Client: The target is a pyridoxamine 5'-phosphate oxidase family protein from Actinomycetes: MAEDTPQSETEELQERARRIVDANHYLVLGTSEDDGSPRVSPVWFAHHDYRTFYWISSPEAQHTHNVGARPAISFVIFDSMAVPPNTGAVYVKATAEQVPDAELAHVCDQAFQGIKPPFRAYAPEELDSAADVRLYRAHATEHALHIPGRDPKYGKGLDHRRVVPMDPAG

The starting nanobody, numbered sequentially, is: QVQLVESGGGLVQSGDSLRLSCTASGRRLRFFAMGWYRQAPGKRRELVADIFPNDSTNYADSVKGRFTISRDNTKDTVYLQMNSLKPEDTAVYYCNAEFLHELSDYWGKGTQVTVSS

Here is the predicted structure of the unmutated complex.
């Protein structure tokens, strides 16, 4: 049957993760309040190569304040309408920041490649320091895939998260 | 914090035209999906027309060909041109702005349109 090598297994889990990311428009952003309590915020996202994620938010949003004070964040991507056996989730740990004005021209080209209706690409001057919204990015430091305990290959009888490298990074 | 103010409603006769306007303050409309909804007495609020950030539009079947949604992002204003008005168009018309990037929306207080026979 199929060979069970570390590379073949890694590639299968990577494809599961890509499918989940590509099938969804929103991520649920996790940030920390000043007092350490958690905050969740759904935001539309784009990404580059499954490693850098982008969203647009008001600079006055509470999650934007949280990112400015504590850049270490996490988020989840999943289809809330999926039913077993088609459920899945990708969890990401990241460091987030506002995209500086000087980088917007390049970053907008990268972030909005392949954007689909009813969304559109945004010009750098729509997202710069004079605008009422900004572009944010998160550089992923870890991706994990939910593995149900009943997964026939990887489940091992117990629900868990499996770290999945999403290289070839660079 | 988005505030939406509708204007242009009133009492007209069947066959007349009206143009509704909705002006936003606090945020720029070009980031929003904008919509016109209406609610007649005793009925549910229904979508009349919407326009998305990419300028694609949708219309309710009951108004298609008679109503036109448009917007002017430089004035932060969305319009509903209503032609060939019928008594069935009588309702309070509401402006809606949805910021799709954060899943939040805002509503105006509405403007009355009354079409007499």
């Amino acid at each position: 049957m199929a060979e069970d090598t570390p590379q073949s297994e890694t590639e299968e889990l990577q494809e599961r993760a890509r499918r989940i990311v590509d099938a969804n428009h929103y991520l649920v952003l996790g940030t920390s309040e000043d007092d350490g309590s958690p905050r969740v915020s759904p935001v539309w996202f784009a990404h580059h190569d499954y490693r850098t994620f982008y969203w647009i938010s008001s600079p006055e949003a509470q999650h934007t304040h949280n990112v400015g004070a504590r850049p270490a964040i996490s988020f989840v991507i999943f289809d809330s309408m999926a039913v077993p056996p088609n459920t899945g989730a990708v969890y990401v740990k990241a460091t987030a920041e506002q995209v500086p004005d000087a980088e917007l021209a390049h970053v907008c080209d990268q972030a909005f490649q392949g954007i689909k209706p009813p969304f559109r690409a945004y010009a750098p001057e729509e997202l710069d320091s004079a605008a009422d919204v900004r572009l944010y990015r998160a550089h992923a430091t870890e991706h994990a895939l939910h593995i149900p305990g009943r997964d026939p290959k990887y489940g091992k009888g117990l629900d868990h998260r499996r770290v999945v490298p999403m290289d070839p990074a660079g | 914090q988005v505030q939406l103010v509708e204007s242009g409603g009133g009492l007209v006769q069947s066959g007349d035209s009206l143009r509704l306007s909705c002006t936003a303050s606090g945020r720029r409309l070009r980031f929003f999906a904008m919509g016109w909804y209406r609610q007649a007495p005793g009925k549910r609020r229904e979508l009349v027309a919407d326009i998305f950030p990419n300028d694609s539009t949708n219309y309710a079947d009951s108004v298609k060909g008679r109503f036109t949604i448009s917007r002017d992002n430089t004035k932060d204003t969305v319009y509903l041109q209503m032609n060939s008005l019928k008594p069935e168009d009588t309702a309070v018309y509401y402006c809606n702005a949805e910021f799709l990037h954060e899943l939040s929306d805002y509503w105006g207080k509405g403007t009355q349109v009354t079409v007499s026979s």

Consultant: All structures and outcomes here are computed predictions, not measurements.

Client: What does the first step, the CDR2 mutation N54V, do?

Consultant: It scores below the starting design, which stays the parent, meaning the best design so far. Valine extends contact from target P118 to P117, F119 and R120. However, binder P53 loses its backbone hydrogen bond to target R120, and binder R30 comes near that same arginine. The lost bond and charge repulsion may outweigh the extra packing.

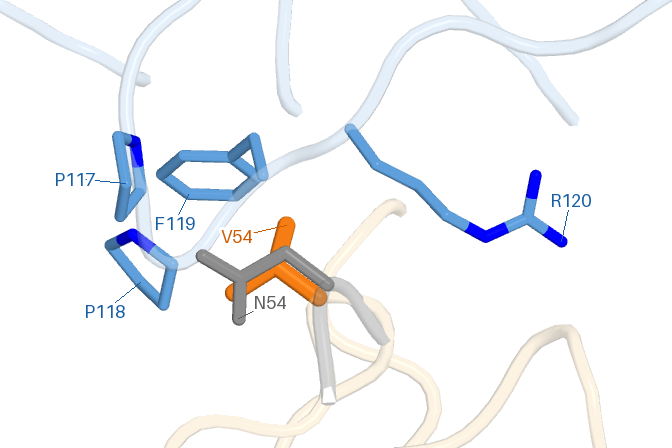
N54V is shown with the old side chain gray, the new one orange, and target P117, P118, F119 and R120 blue. Throughout, dashed lines are the polar contacts of just the one model drawn; the discussion ignores those that don't recur across predictions.

Client: And F31L/E102S/L103P, across CDR1 and CDR3?

Consultant: That is far inferior by the score. In the parent, F31 rests against target Y122, E126 and V133, E102 hydrogen-bonds to target S57 and S58, and L103 meets target Y26 and P42. The variant cannot be placed reliably, so which contacts fail is unknown.

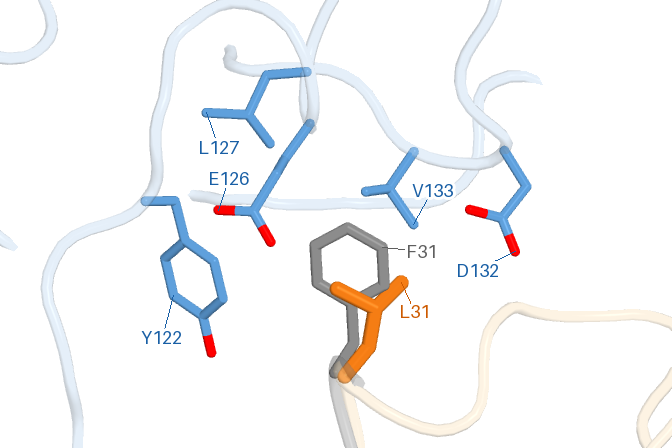
F31L is overlaid on the parent's pose beside target Y122, E126 and V133.

Client: What about F31H/E102D/L103I at the same positions?

Consultant: It scores about level, so the parent stays. H31 makes hydrogen bonds to target Y122 and D132, and I103 preserves leucine's contacts. The shorter D102 loses glutamate's hydrogen bonds, while binder R27 loses its salt bridge to target D132. Gains and losses may cancel.

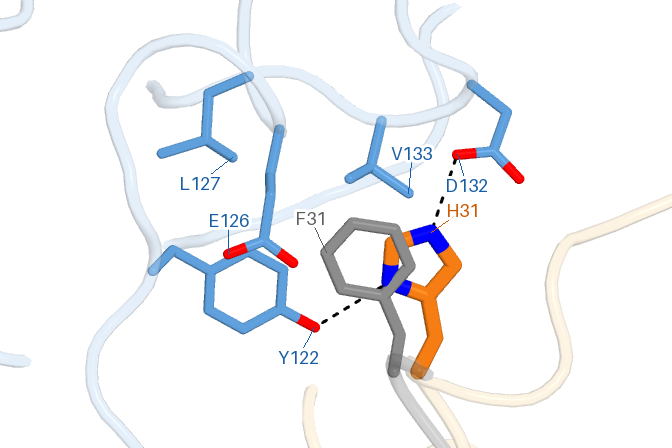
F31H appears with target Y122, D132 and V133.

Client: How does H101Y in CDR3 fare?

Consultant: It scores above the parent and replaces it. Like histidine, tyrosine pairs its backbone with that of target W44, lies against W44, I56 and Y122, and hydrogen-bonds to Y122. It also reaches target F119, so the larger ring probably fills this aromatic pocket more completely.

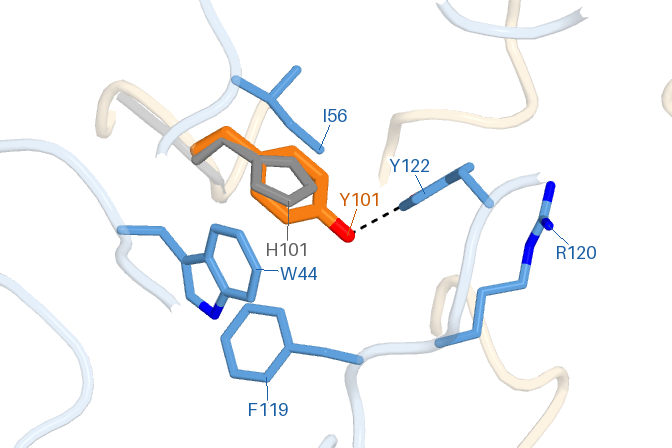
H101Y is drawn among target W44, I56, F119 and Y122.

Client: And L103F, further along that loop?

Consultant: It scores far below the parent. Both side chains touch target Y26 and P42, so the contacts don't explain the drop. Perhaps a rigid, bulky ring fits this spot less comfortably than leucine.

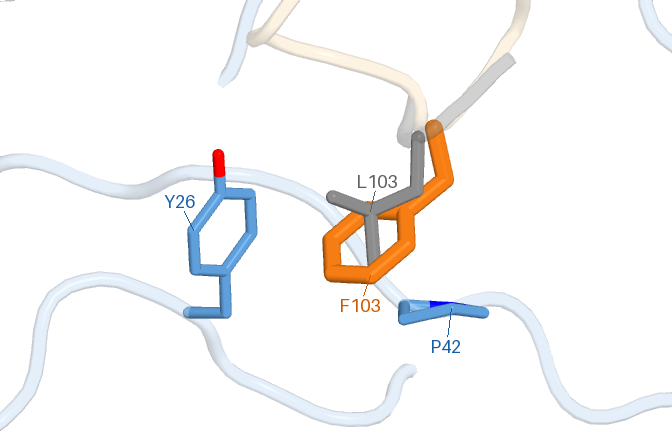
L103F is shown beside target Y26 and P42.

Client: What comes of R30H/F31Q/E102N?

Consultant: The variant is inferior by the score. Position 30 trades a salt bridge with target E126 for hydrogen bonds to target R120. Q31 only grazes the target where phenylalanine sits snugly, and N102 loses the bonds to target S57 and S58. The new bonds apparently don't compensate.

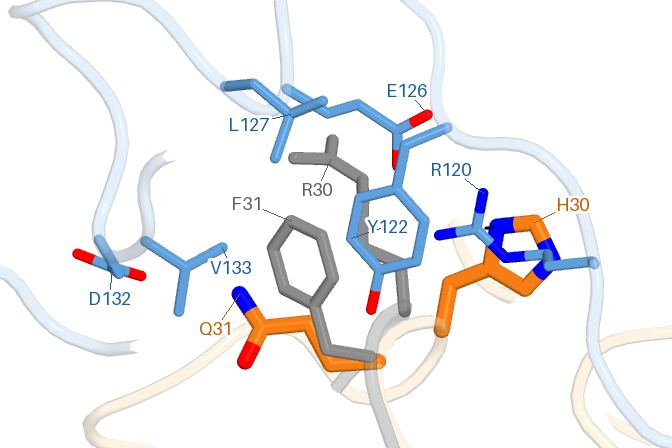
F31Q and R30H appear with target R120, Y122 and E126.

Client: How about N54D/L100P/Y101H, in CDR2 and CDR3?

Consultant: This step scores far below the parent, and the nanobody shifts on the target. P100 keeps leucine's contacts, but D54 lets go of target P118 and H101 loses the backbone pairing with target W44. Histidine makes that pairing in the starting design, so the accompanying mutations may be displacing the loop.

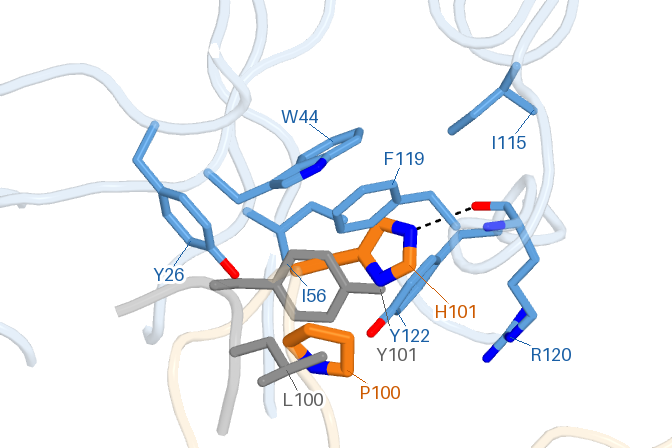
Y101H and L100P are shown with target Y26, W44, F119 and Y122.

Client: And F31I/P53Y/Y101R, touching every CDR?

Consultant: By the score it is far inferior, and no dependable pose emerges. The parent's F31 and Y101 both occupy largely nonpolar surfaces, and its P53 backbone bonds to target R120. Removing both rings and putting a charge at 101 is plausibly costly, though no mutation is isolated.

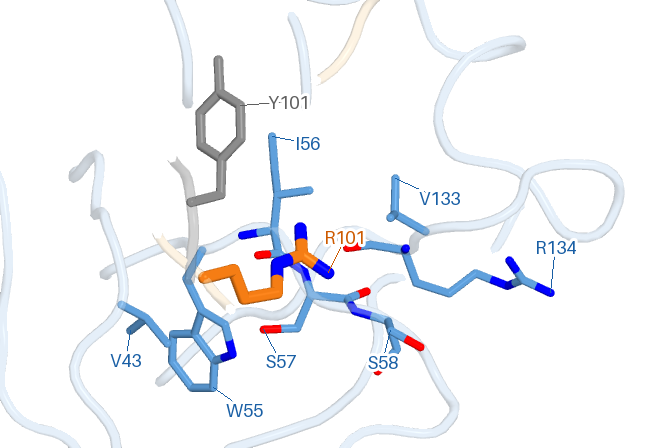
Y101R is overlaid on the parent's pose near target V43, I56, S57 and V133.

Client: What happens with R27S/F99W/Y101T, in CDR1 and CDR3?

Consultant: It scores far below the parent, with its placement unresolved. In the parent, R27 forms a salt bridge with target D132 and F99 touches target V133. Serine lacks the charge, tryptophan needs more room, and threonine is much smaller than Y101; any of these could contribute.

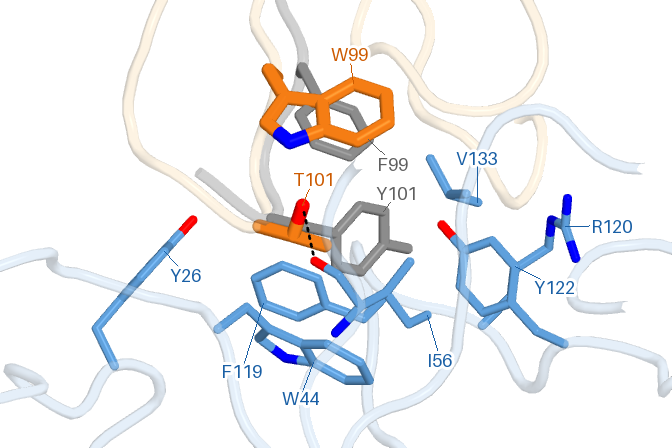
Y101T and F99W appear with target W44, I56, Y122 and V133.

Client: And R30I/F99M/Y101I?

Consultant: That too is far inferior by the score. I101 keeps the backbone pairing with target W44 and contact with I56, but no longer packs against W44, F119 or Y122. M99 loses target V133, and I30 touches target E126 without a salt bridge. Backbone pairing alone seems insufficient.

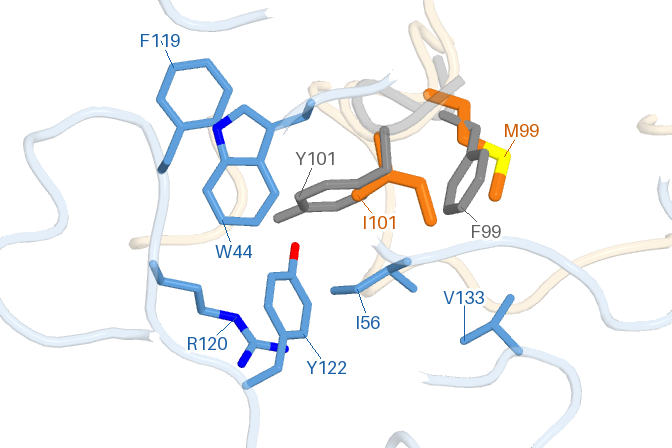
Y101I and F99M are drawn with target W44, I56, F119 and V133.

Client: What does F31W do by itself?

Consultant: It scores far below the parent, and the model finds no convincing placement. Phenylalanine nestles among target Y122, E126, L127 and V133, a site that may be too tight for tryptophan's double ring.

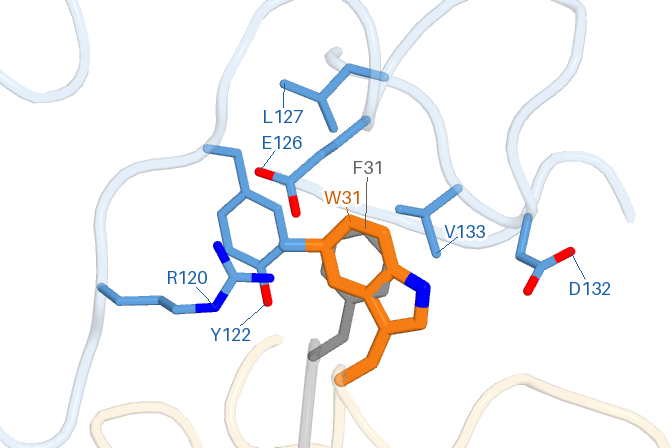
F31W is shown with target Y122, E126, L127 and V133.

Client: How does L29I/R30I/D105E, in CDR1 and CDR3, compare?

Consultant: It is superior by the score and becomes the parent. I30 gives up the salt bridge to target E126 but still touches that residue, and adds packing and a backbone hydrogen bond with target Y122. Binder positions 29 and 105 make no lasting target contact before or after. R30I is thus the likeliest contributor, but it isn't isolated, and it lacks those Y122 contacts when combined with F99M/Y101I.

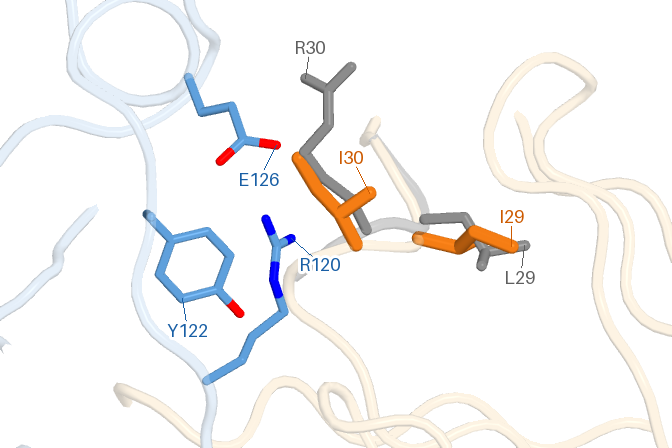
R30I and L29I appear with target R120, Y122 and E126.

Client: What about R28K/P53S/N54D, in CDR1 and CDR2?

Consultant: It scores far below the new parent. K28 loses the backbone bond to target D132, and D54 loses its pairing with target P118, although S53 bonds there instead. Binder I30 also leaves target Y122 and E126 for R120, suggesting that the disturbance spreads beyond the mutated residues.

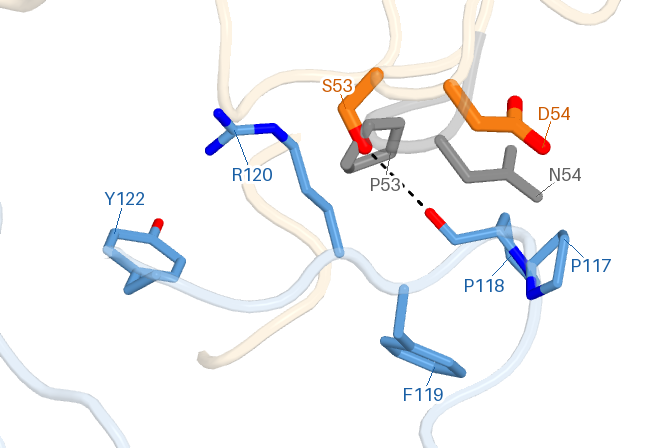
N54D and P53S are shown with target P117, P118 and R120.

Client: And F52Y/Y101F/L103I, in CDR2 and CDR3?

Consultant: The score is essentially unchanged, and the parent stays. Y52 still rests on target P118, while I103 keeps target P42 but loses Y26. F101 retains tyrosine's packing and backbone pairing without the hydrogen bond to target Y122, which suggests the ring matters more than the hydroxyl.

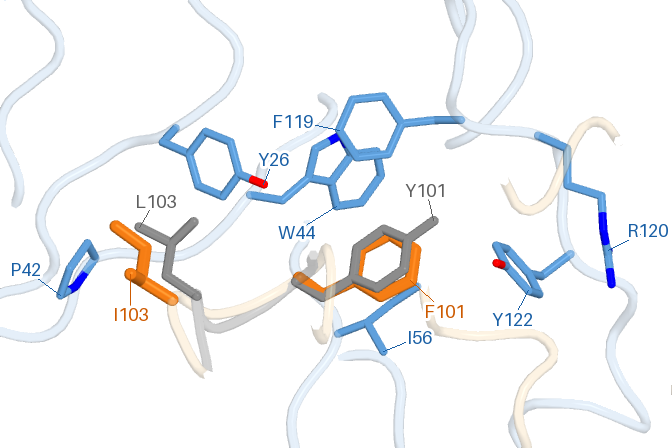
Y101F and L103I appear with target Y26, P42, W44 and Y122.

Client: How does I30R/F52A/Y101H do?

Consultant: It is far inferior by the score. R30 regains the salt bridge to target E126 but loses Y122, and A52 hardly reaches target P118. H101 keeps the same partners as tyrosine. Undoing earlier mutations and removing a ring that lies against proline may each cost something.

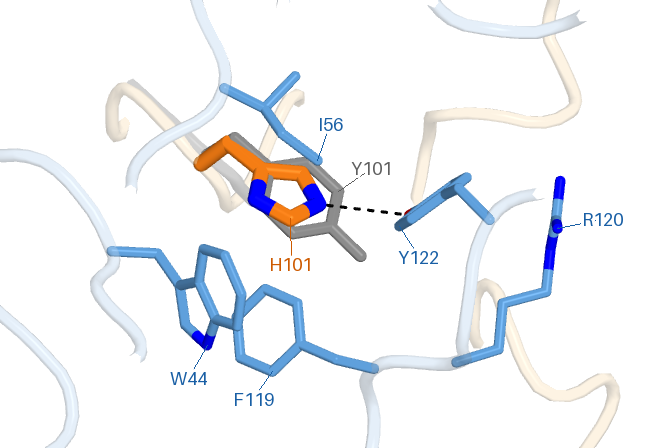
Y101H is drawn with target W44, I56, F119 and Y122.

Client: And R28F/L100F/L103E?

Consultant: It scores far below the parent and yields no trustworthy pose. The parent's R28 bonds through its backbone to target D132, L100 lies against target F119, and L103 against target Y26 and P42. Added rings or a charge on that nonpolar patch could be responsible.

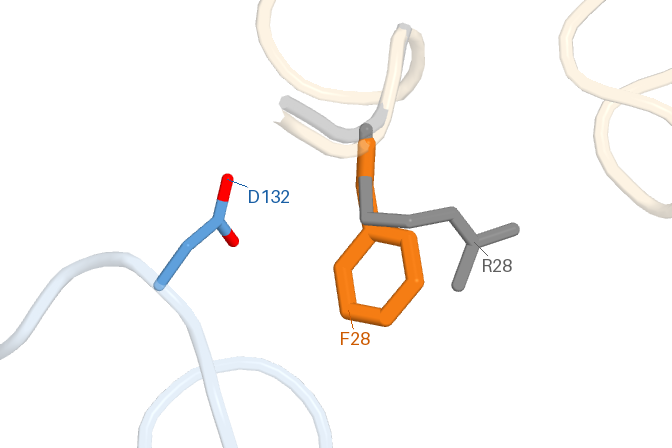
R28F is overlaid on the parent's pose beside target D132.

Client: Which design is best overall?

Consultant: The one carrying L29I/R30I/H101Y/D105E, which scores far above the start, with moderate confidence in its predicted interface: QVQLVESGGGLVQSGDSLRLSCTASGRRIIFFAMGWYRQAPGKRRELVADIFPNDSTNYADSVKGRFTISRDNTKDTVYLQMNSLKPEDTAVYYCNAEFLYELSEYWGKGTQVTVSS

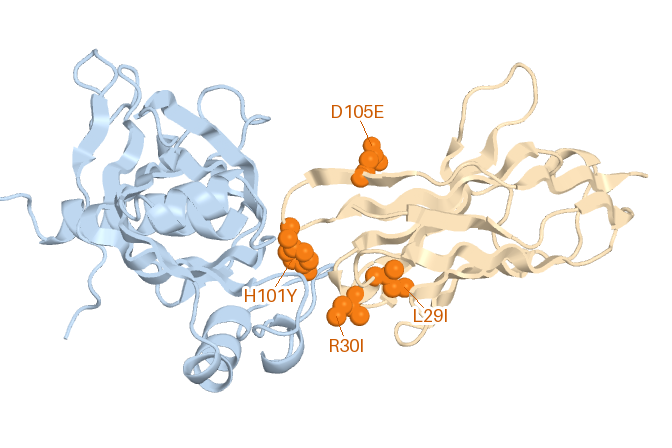
The final complex shows the target pale blue, the binder pale orange, and side chains changed from the start as orange spheres.

Client: So what does this target want from a binder?

Consultant: The predictions favor tyrosine, or probably phenylalanine, at binder position 101, among target W44, I56, F119 and Y122. Around it, they favor leucine at 100, glutamate at 102 reaching target S57 and S58, and leucine or perhaps isoleucine at 103.

In CDR1, they favor phenylalanine at 31 and probably isoleucine at 30 against target Y122 and E126, with binder R27 and R28 engaging target D132. Histidine at 31 and aspartate at 102 are tolerated in one combination. In CDR2, F52 and N54 hold target P118.

The clearest things to avoid are tryptophan at 31, phenylalanine at 103 and, less severely, valine at 54. Nonaromatic residues at 101 and aspartate at 54 also look unfavorable, though that evidence comes only from combined mutations.